The target was a glyoxalase from Salibacter, possibly a single domain of it.

Target sequence: MKRDNELMRIRGIESDDSQKDLESFIEMRLRPTIVFQKPILISLIRHYVKERKTNFNAFNQKVQKNIVKEFFQGEKELRKMLIQSVIGLFTINELETYYKYSTRLDTEINDYIKTEIVNNIEQLY

Starting nanobody (VHH), numbered sequentially like the target: QVQLVESGGGLVQVGGSLRLSCVVSGSISRNDFVGWYRQAPGKRREMVADIFSDGDTDYAGSVKGRFTISRDNAKKTSYLQMNNVKPEDTGVYYCRLYYFSDYWGQGTQVTVSS

Predicted complex (target, then binder):
């Protein structure tokens, strides 16, 4: 598939059979995709936070981190938007694997992104 | 409608202790972020302590180690335990709910006398 070959190439993913083992899929397909998409994910989160907490930058970093944690816990719309942004870069075969394990993979996506943002809160400025 | 009512303020001697309470009256559906703030005459209102929905806390440097924030969700009450108070702790103390809502209490006066 022309689209799928290009998506693997731009993500730096070699063609192998990592999709048969969930842990291998997380390591070799999911995480590289999140890393590739990171600038977009940061921009989406920054915009989402600023629309809902317009004075976000005025809080100290401890409060800012807790605001972000609460967004990830309580904002289903945010979690869905981030997940769709990541899986939108999947090949058809990767997407089939995602649907098979979606509960676990959704958790992996949101936890990875939340941890990255909380540990580097200044990226939302 | 939600209202926050502070209590426990008053006169306290330097080095003494005082416990402030903030009771939420009305219906709330979840644990909010709770902040305690204070304002001395002629100064800006400043953060003193926060307790977040998961129980994590934060303190202003000037009160760290002396003040403790806590909450009792069953009683819809937060507490600010003030130990080893100093003259600079004098001011009006306000509680606030501020993540899911945006409510302030009316304030309670704390005066530290030498």
């Amino acid at each position: 598939m022309k689209r799928d070959n290009e998506l693997m190439r731009i993500r730096g993913i070699e063609s192998d059979d990592s999709q048969k083992d969930l842990e291998s899929f997380i390591e070799m397909r999911l995480r590289p995709t999140i890393v590739f998409q990171k600038p977009i994910l940061i921009s989406l989160i920054r915009h989402y936070v600023k629309e809902r907490k317009t004075n976000f930058n005025a809080f100290n970093q401890k409060v800012q981190k807790n605001i972000v944690k609460e967004f990830f816990q309580g904002e289903k719309e945010l979690r869905k938007m981030l997940i769709q942004s990541v899986i939108g870069l999947f090949t058809i075969n990767e997407l089939e694997t995602y649907y098979k394990y979606s509960t676990r993979l959704d958790t992996e996506i949101n936890d990875y992104i939340k941890t990255e943002i909380v540990n580097n809160i200044e990226q939302l400025y | 409608q939600v209202q926050l009512v502070e209590s426990g303020g008053g006169l306290v001697q330097v080095g003494g202790s005082l416990r402030l309470s903030c009771v939420v009256s009305g219906s709330i559906s979840r644990n909010d972020f709770v902040g305690w703030y204070r304002q001395a005459p002629g100064k800006r209102r400043e953060m003193v302590a926060d307790i977040f929905s998961d129980g994590d806390t934060d303190y202003a440097g000037s009160v760290k180690g002396r003040f403790t924030i806590s909450r009792d969700n069953a009683k819809k009450t937060s507490y600010l335990q003030m130990n080893n108070v100093k003259p600079e702790d004098t001011g009006v103390y306000y509680c606030r709910l501020y993540y899911f809502s945006d409510y302030w209490g009316q304030g309670t006066q704390v005066t530290v006398s030498s």

None of these binders was made or tested, and every structure and binding effect is a prediction.

The first mutant changed D to Y at position 56, in CDR2 of the starting design, which served as the baseline. D56 had formed a salt bridge with target K62 and a hydrogen bond with target N66. With Y introduced, predicted binding declined sharply. The mutant could not be placed reliably on the target. Tyrosine is bulky and uncharged, so losing the small acidic partner for K62 was a likely cause.

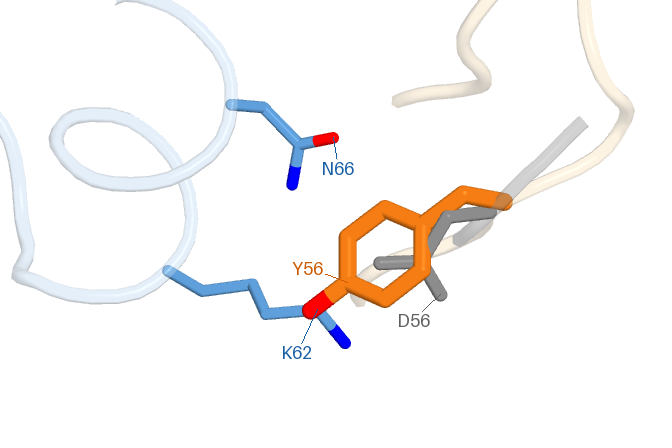
D to Y at binder position 56, overlaid on the baseline pose near target K62 and N66, with the old side chain gray, the new one orange and target residues blue. Only one of the repeated predictions is pictured each time, with dashes for its possible hydrogen bonds; only those that persist from model to model count as bonds in the text.

The next change was F to P at position 33, in CDR1, where the ring had rested against target N66, I67 and E70. Carrying proline, the binder was predicted to bind far worse than the baseline. No dependable binding mode emerged. Proline probably could not cover the same stretch of target helix, and it may also have distorted the binder's backbone.

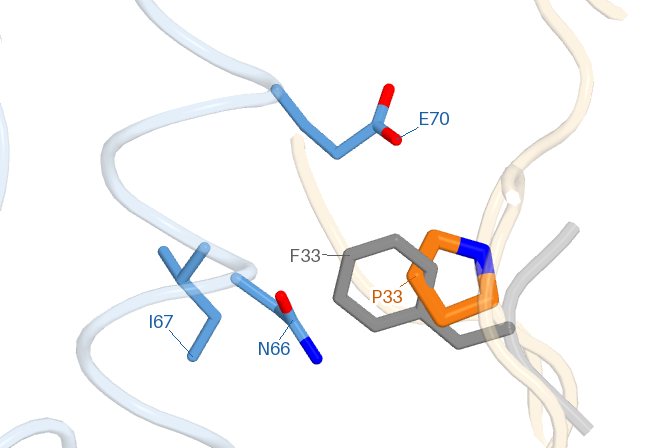
F to P at binder position 33, with target N66, I67 and E70.

F was changed to A at position 52, in CDR2. F52 had lain against target V63 and N66. Set against the baseline, this mutant was expected to bind much more weakly. Its position on the target was uncertain. Cutting the ring back to a methyl group presumably removed the nonpolar cover over V63.

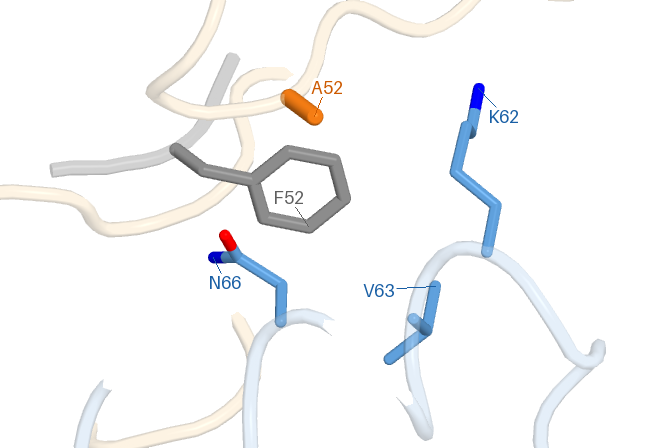
F to A at binder position 52, with target K62, V63 and N66.

At position 50, in CDR2, D was changed to R. The aspartate had only grazed target V63. When arginine was introduced, modelled binding fell steeply. No trustworthy complex was obtained, and the faint original contact did not explain so large a loss. A long, positive side chain may have crowded its neighbors or been repelled by target K62.

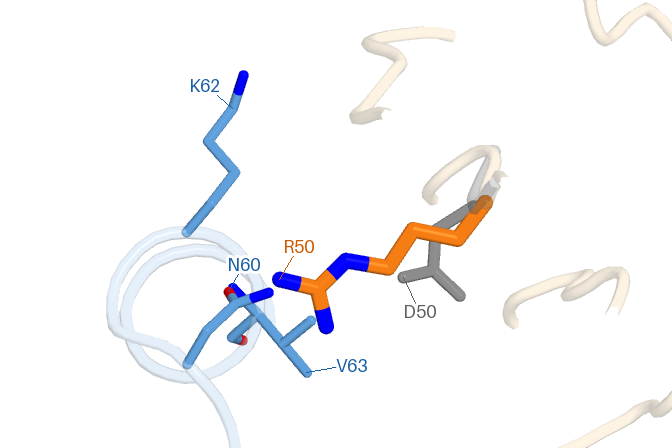
D to R at binder position 50, overlaid on the baseline pose near target N60, K62 and V63.

Another CDR2 mutant changed S to Y at position 53, where the serine had hydrogen-bonded to target E70. With tyrosine there, the binder was predicted to bind far worse than the baseline. It found no well-defined orientation. Tyrosine also has a hydroxyl, but holds it much farther from the backbone, and the ring probably did not fit.

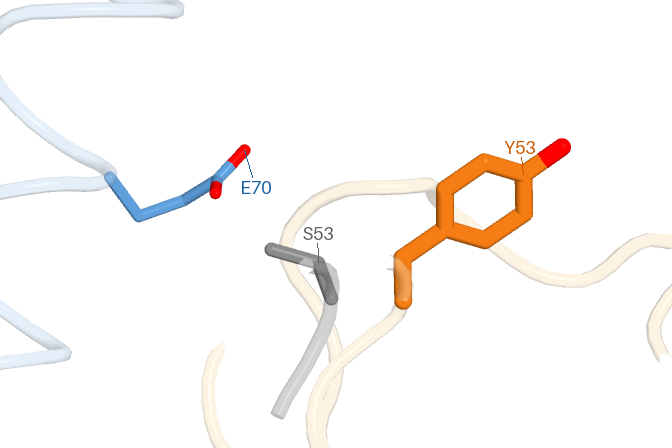
S to Y at binder position 53, overlaid on the baseline pose near target E70.

In CDR3, Y was changed to H at position 99. Y99 had leaned on target K53, I67 and E70, with a backbone hydrogen bond to K53. Compared with the baseline, the mutant was computed to bind much more weakly. Its docking was unreliable. A smaller, more polar ring was likely a poor match for I67 and the hydrocarbon stems of K53 and E70.

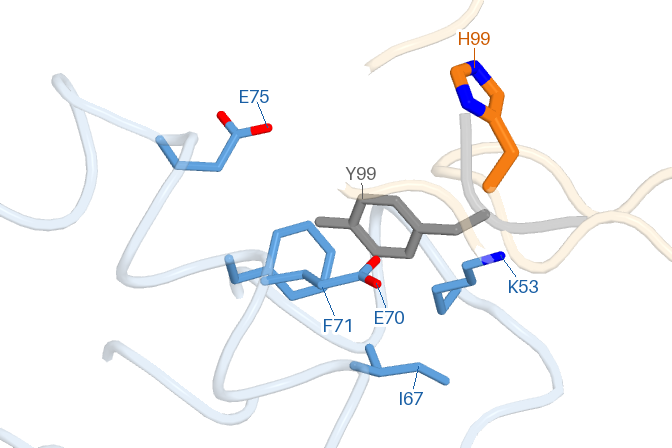
Y to H at binder position 99, with target K53, I67, E70, F71 and E75.

S was then changed to T at position 53, again replacing the serine that hydrogen-bonded to target E70. When threonine was introduced, predicted binding improved. T53 kept the hydrogen bond and also nestled against E70. Its extra methyl group apparently added contact while leaving the hydroxyl close to the backbone. This mutant became the baseline.

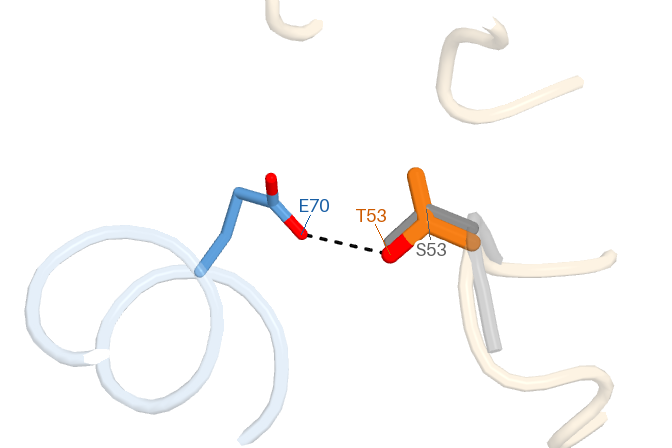
S to T at binder position 53, with target E70.

The next mutant changed Y to F at position 99, where tyrosine had touched target K53, I67 and E70. Carrying phenylalanine, the binder was predicted to bind better than the baseline. F99 retained those contacts and the backbone hydrogen bond to K53, and it also met target F71. The site seemed to prefer a full-sized ring without polar groups, consistent with the histidine result. The baseline now carried T53 and F99.

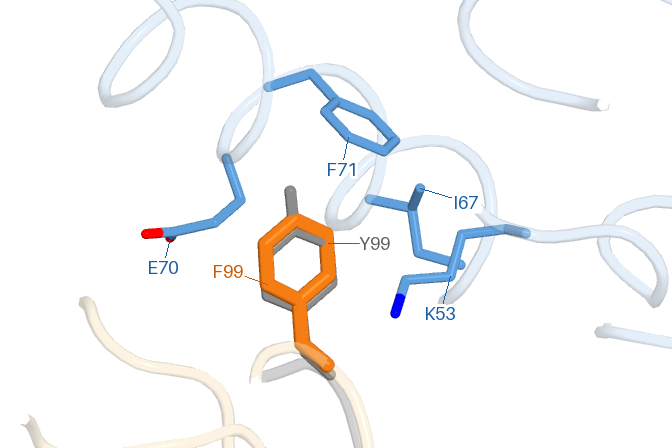
Y to F at binder position 99, with target K53, I67, E70 and F71.

At position 100, also in CDR3, F was changed to Y. The phenylalanine had sat against target E70. Relative to the baseline, this mutant was expected to bind more tightly. Y100 stayed against E70 and added a hydrogen bond to it, plausibly because a hydroxyl is a good donor to a carboxylate. Elsewhere, binder D54 gained a salt bridge with target K69, which may have contributed. Y100 joined T53 and F99 in the baseline.

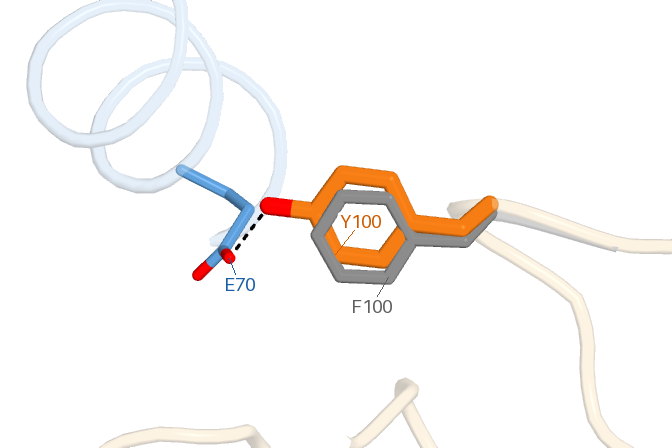
F to Y at binder position 100, with target E70.

In this background, F was changed back to Y at position 99. F99 had contacted target K53, I67, E70 and F71, with its backbone bonded to K53. With tyrosine restored, modelled binding declined. Y99 kept all of those contacts and even added a hydrogen bond to the backbone of F71, so the contacts alone did not explain the loss. Stripping water from the hydroxyl may have cost more than the new bond returned. F99 was kept.

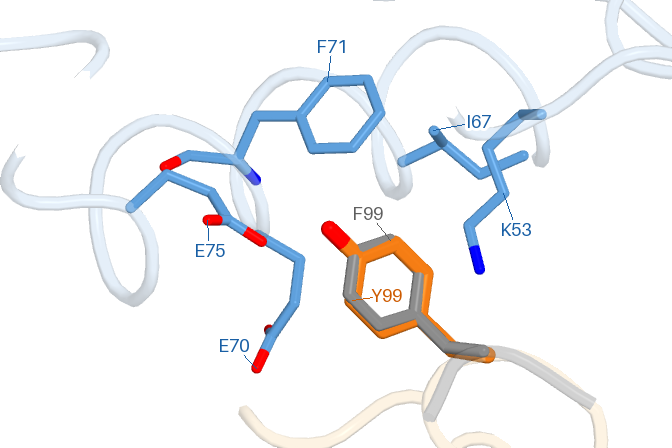
F to Y at binder position 99, with target K53, I67, E70, F71 and E75.

D was changed to L at position 56, replacing the partner of target K62 and N66. Carrying leucine, the binder was predicted to bind far worse than the baseline. L56 merely brushed N66, and the salt bridge from binder D54 to target K69 also disappeared. Leucine is close to aspartate in shape, which suggested that charge and hydrogen bonding mattered here, beyond simple fit.

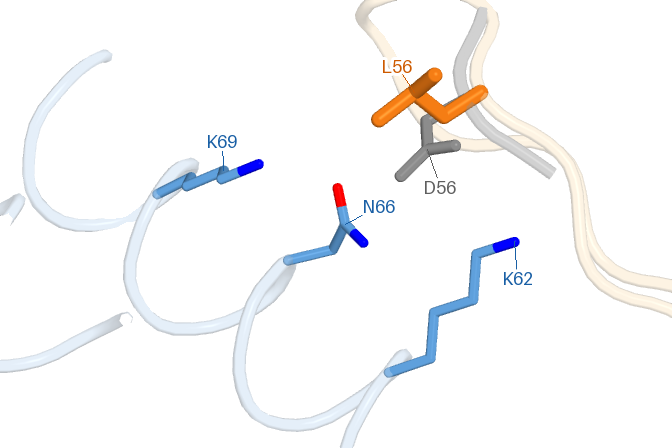
D to L at binder position 56, with target K62, N66 and K69.

At position 53, T was changed to K. Threonine had both touched target E70 and hydrogen-bonded to it. Against the baseline, the mutant was computed to bind much more weakly. K53 of the binder lay along E70 and formed a salt bridge with it, but binder D54 lost its bridge to target K69. Together with the tyrosine result, this suggested a site suited to short side chains, where complementary charge could not make up for extra length.

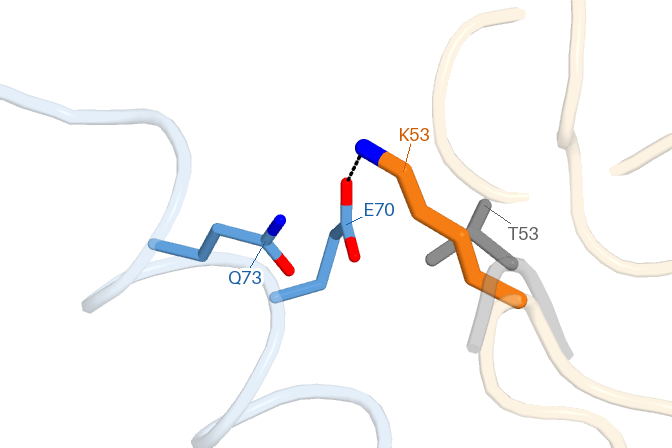
T to K at binder position 53, with target E70 and Q73.

Back in CDR1, F was changed to W at position 33, whose ring had covered target N66, I67 and E70. When tryptophan was introduced, predicted binding declined. W33 kept those contacts, reached target V63 and hydrogen-bonded to E70, while binder Y98 lost touch with target F59. The larger ring may have gained its own contacts by displacing part of CDR3.

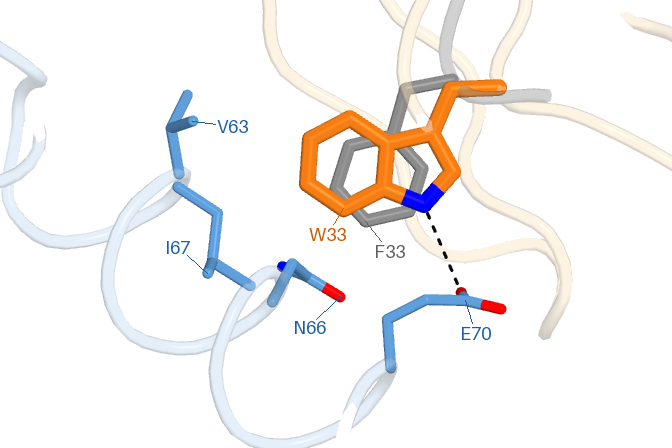
F to W at binder position 33, with target V63, N66, I67 and E70.

F was also changed to Y at position 33, at the same patch of target N66, I67 and E70. With tyrosine, the binder was expected to bind far worse than the baseline. Y33 hydrogen-bonded to the backbone of N66 and I67 and still lay against N66 and E70, but it no longer packed against I67. The bridge from binder D54 to target K69 was lost too. Pressing a hydroxyl toward the helix backbone probably shifted the ring off its nonpolar seat.

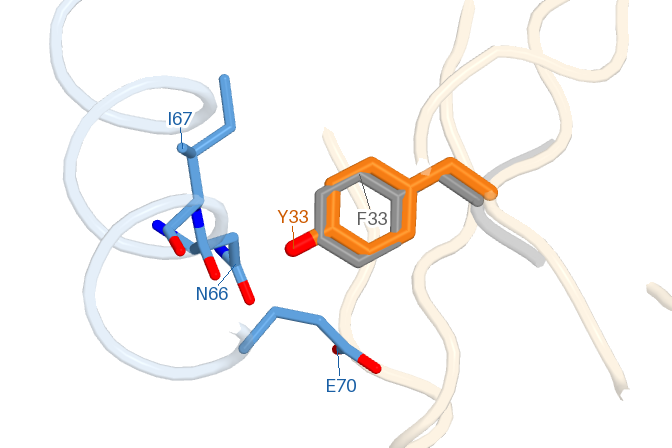
F to Y at binder position 33, with target N66, I67 and E70.

D was changed to H at position 56, where aspartate had paired with target K62 and N66. Next to the baseline, this mutant was predicted to bind more weakly. H56 held no lasting contact with the target, and binder D54 again lost target K69. The drop was smaller than with leucine, perhaps because histidine is more comfortable in water, but every replacement here lacked the negative charge that suited K62.

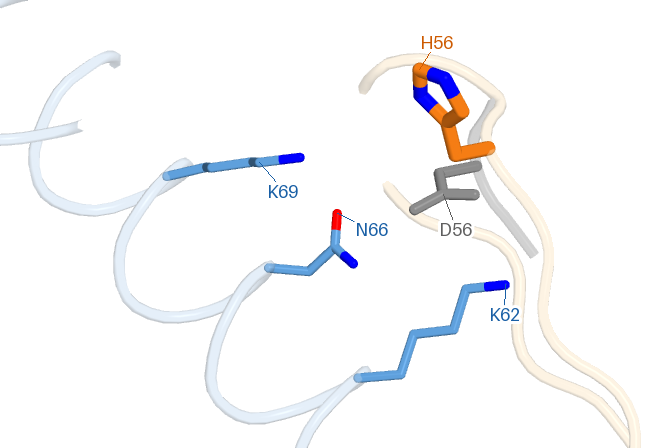
D to H at binder position 56, with target K62, N66 and K69.

In CDR3, Y was changed to F at position 98, where tyrosine had rested on target F59 and V63. When phenylalanine was introduced, modelled binding held about steady. F98 stayed against F59 but no longer reached V63, suggesting that neither the hydroxyl nor that contact contributed much. The baseline kept Y98.

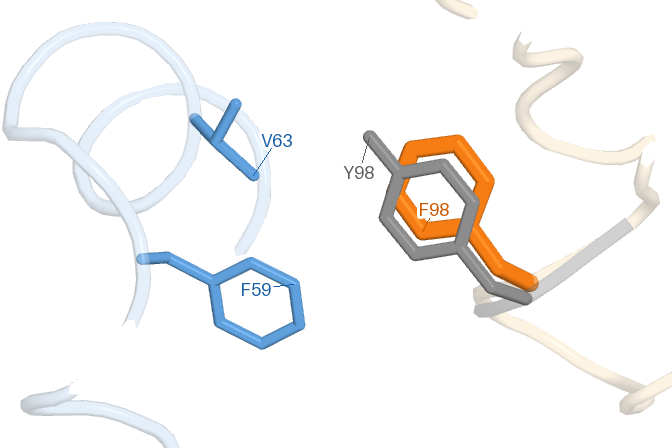
Y to F at binder position 98, with target F59 and V63.

The best design carried S to T at position 53, Y to F at position 99 and F to Y at position 100. It was predicted to bind far better than the starting nanobody, and its interface was modelled with confidence.

Final sequence: QVQLVESGGGLVQVGGSLRLSCVVSGSISRNDFVGWYRQAPGKRREMVADIFTDGDTDYAGSVKGRFTISRDNAKKTSYLQMNNVKPEDTGVYYCRLYFYSDYWGQGTQVTVSS

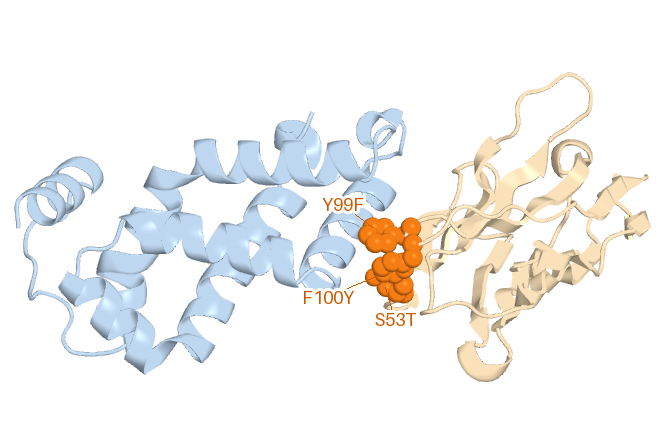
The whole final complex, with the target pale blue, the binder pale orange and the side chains that differ from the start as orange spheres.

Overall, the predictions favored aromatic rings over the target's helical face and the adjoining loop residues, flanked by short polar side chains. Phenylalanine was preferred at binder position 33, over target N66, I67 and E70, at position 52, over V63 and N66, and at position 99, against K53, I67, E70 and F71. At position 98, beside target F59, either tyrosine or phenylalanine served. Target E70 was best met by hydroxyls, from a compact threonine at binder position 53 and a tyrosine at position 100. Binder position 56 favored aspartate, facing target K62 and N66. The final model also paired binder D54 with target K69, the T57 backbone with K62, and D58 with N60 and K62, though those binder positions were never varied.

The predictions argued against shrinking the rings at binder positions 33 and 52, putting larger or more polar rings at 33, or putting polar rings at 99. They also disfavored long or bulky side chains at 53, arginine at 50 and loss of the acid at 56. An added hydrogen bond or salt bridge often failed to improve predicted binding, especially when contacts elsewhere in the interface were lost with it.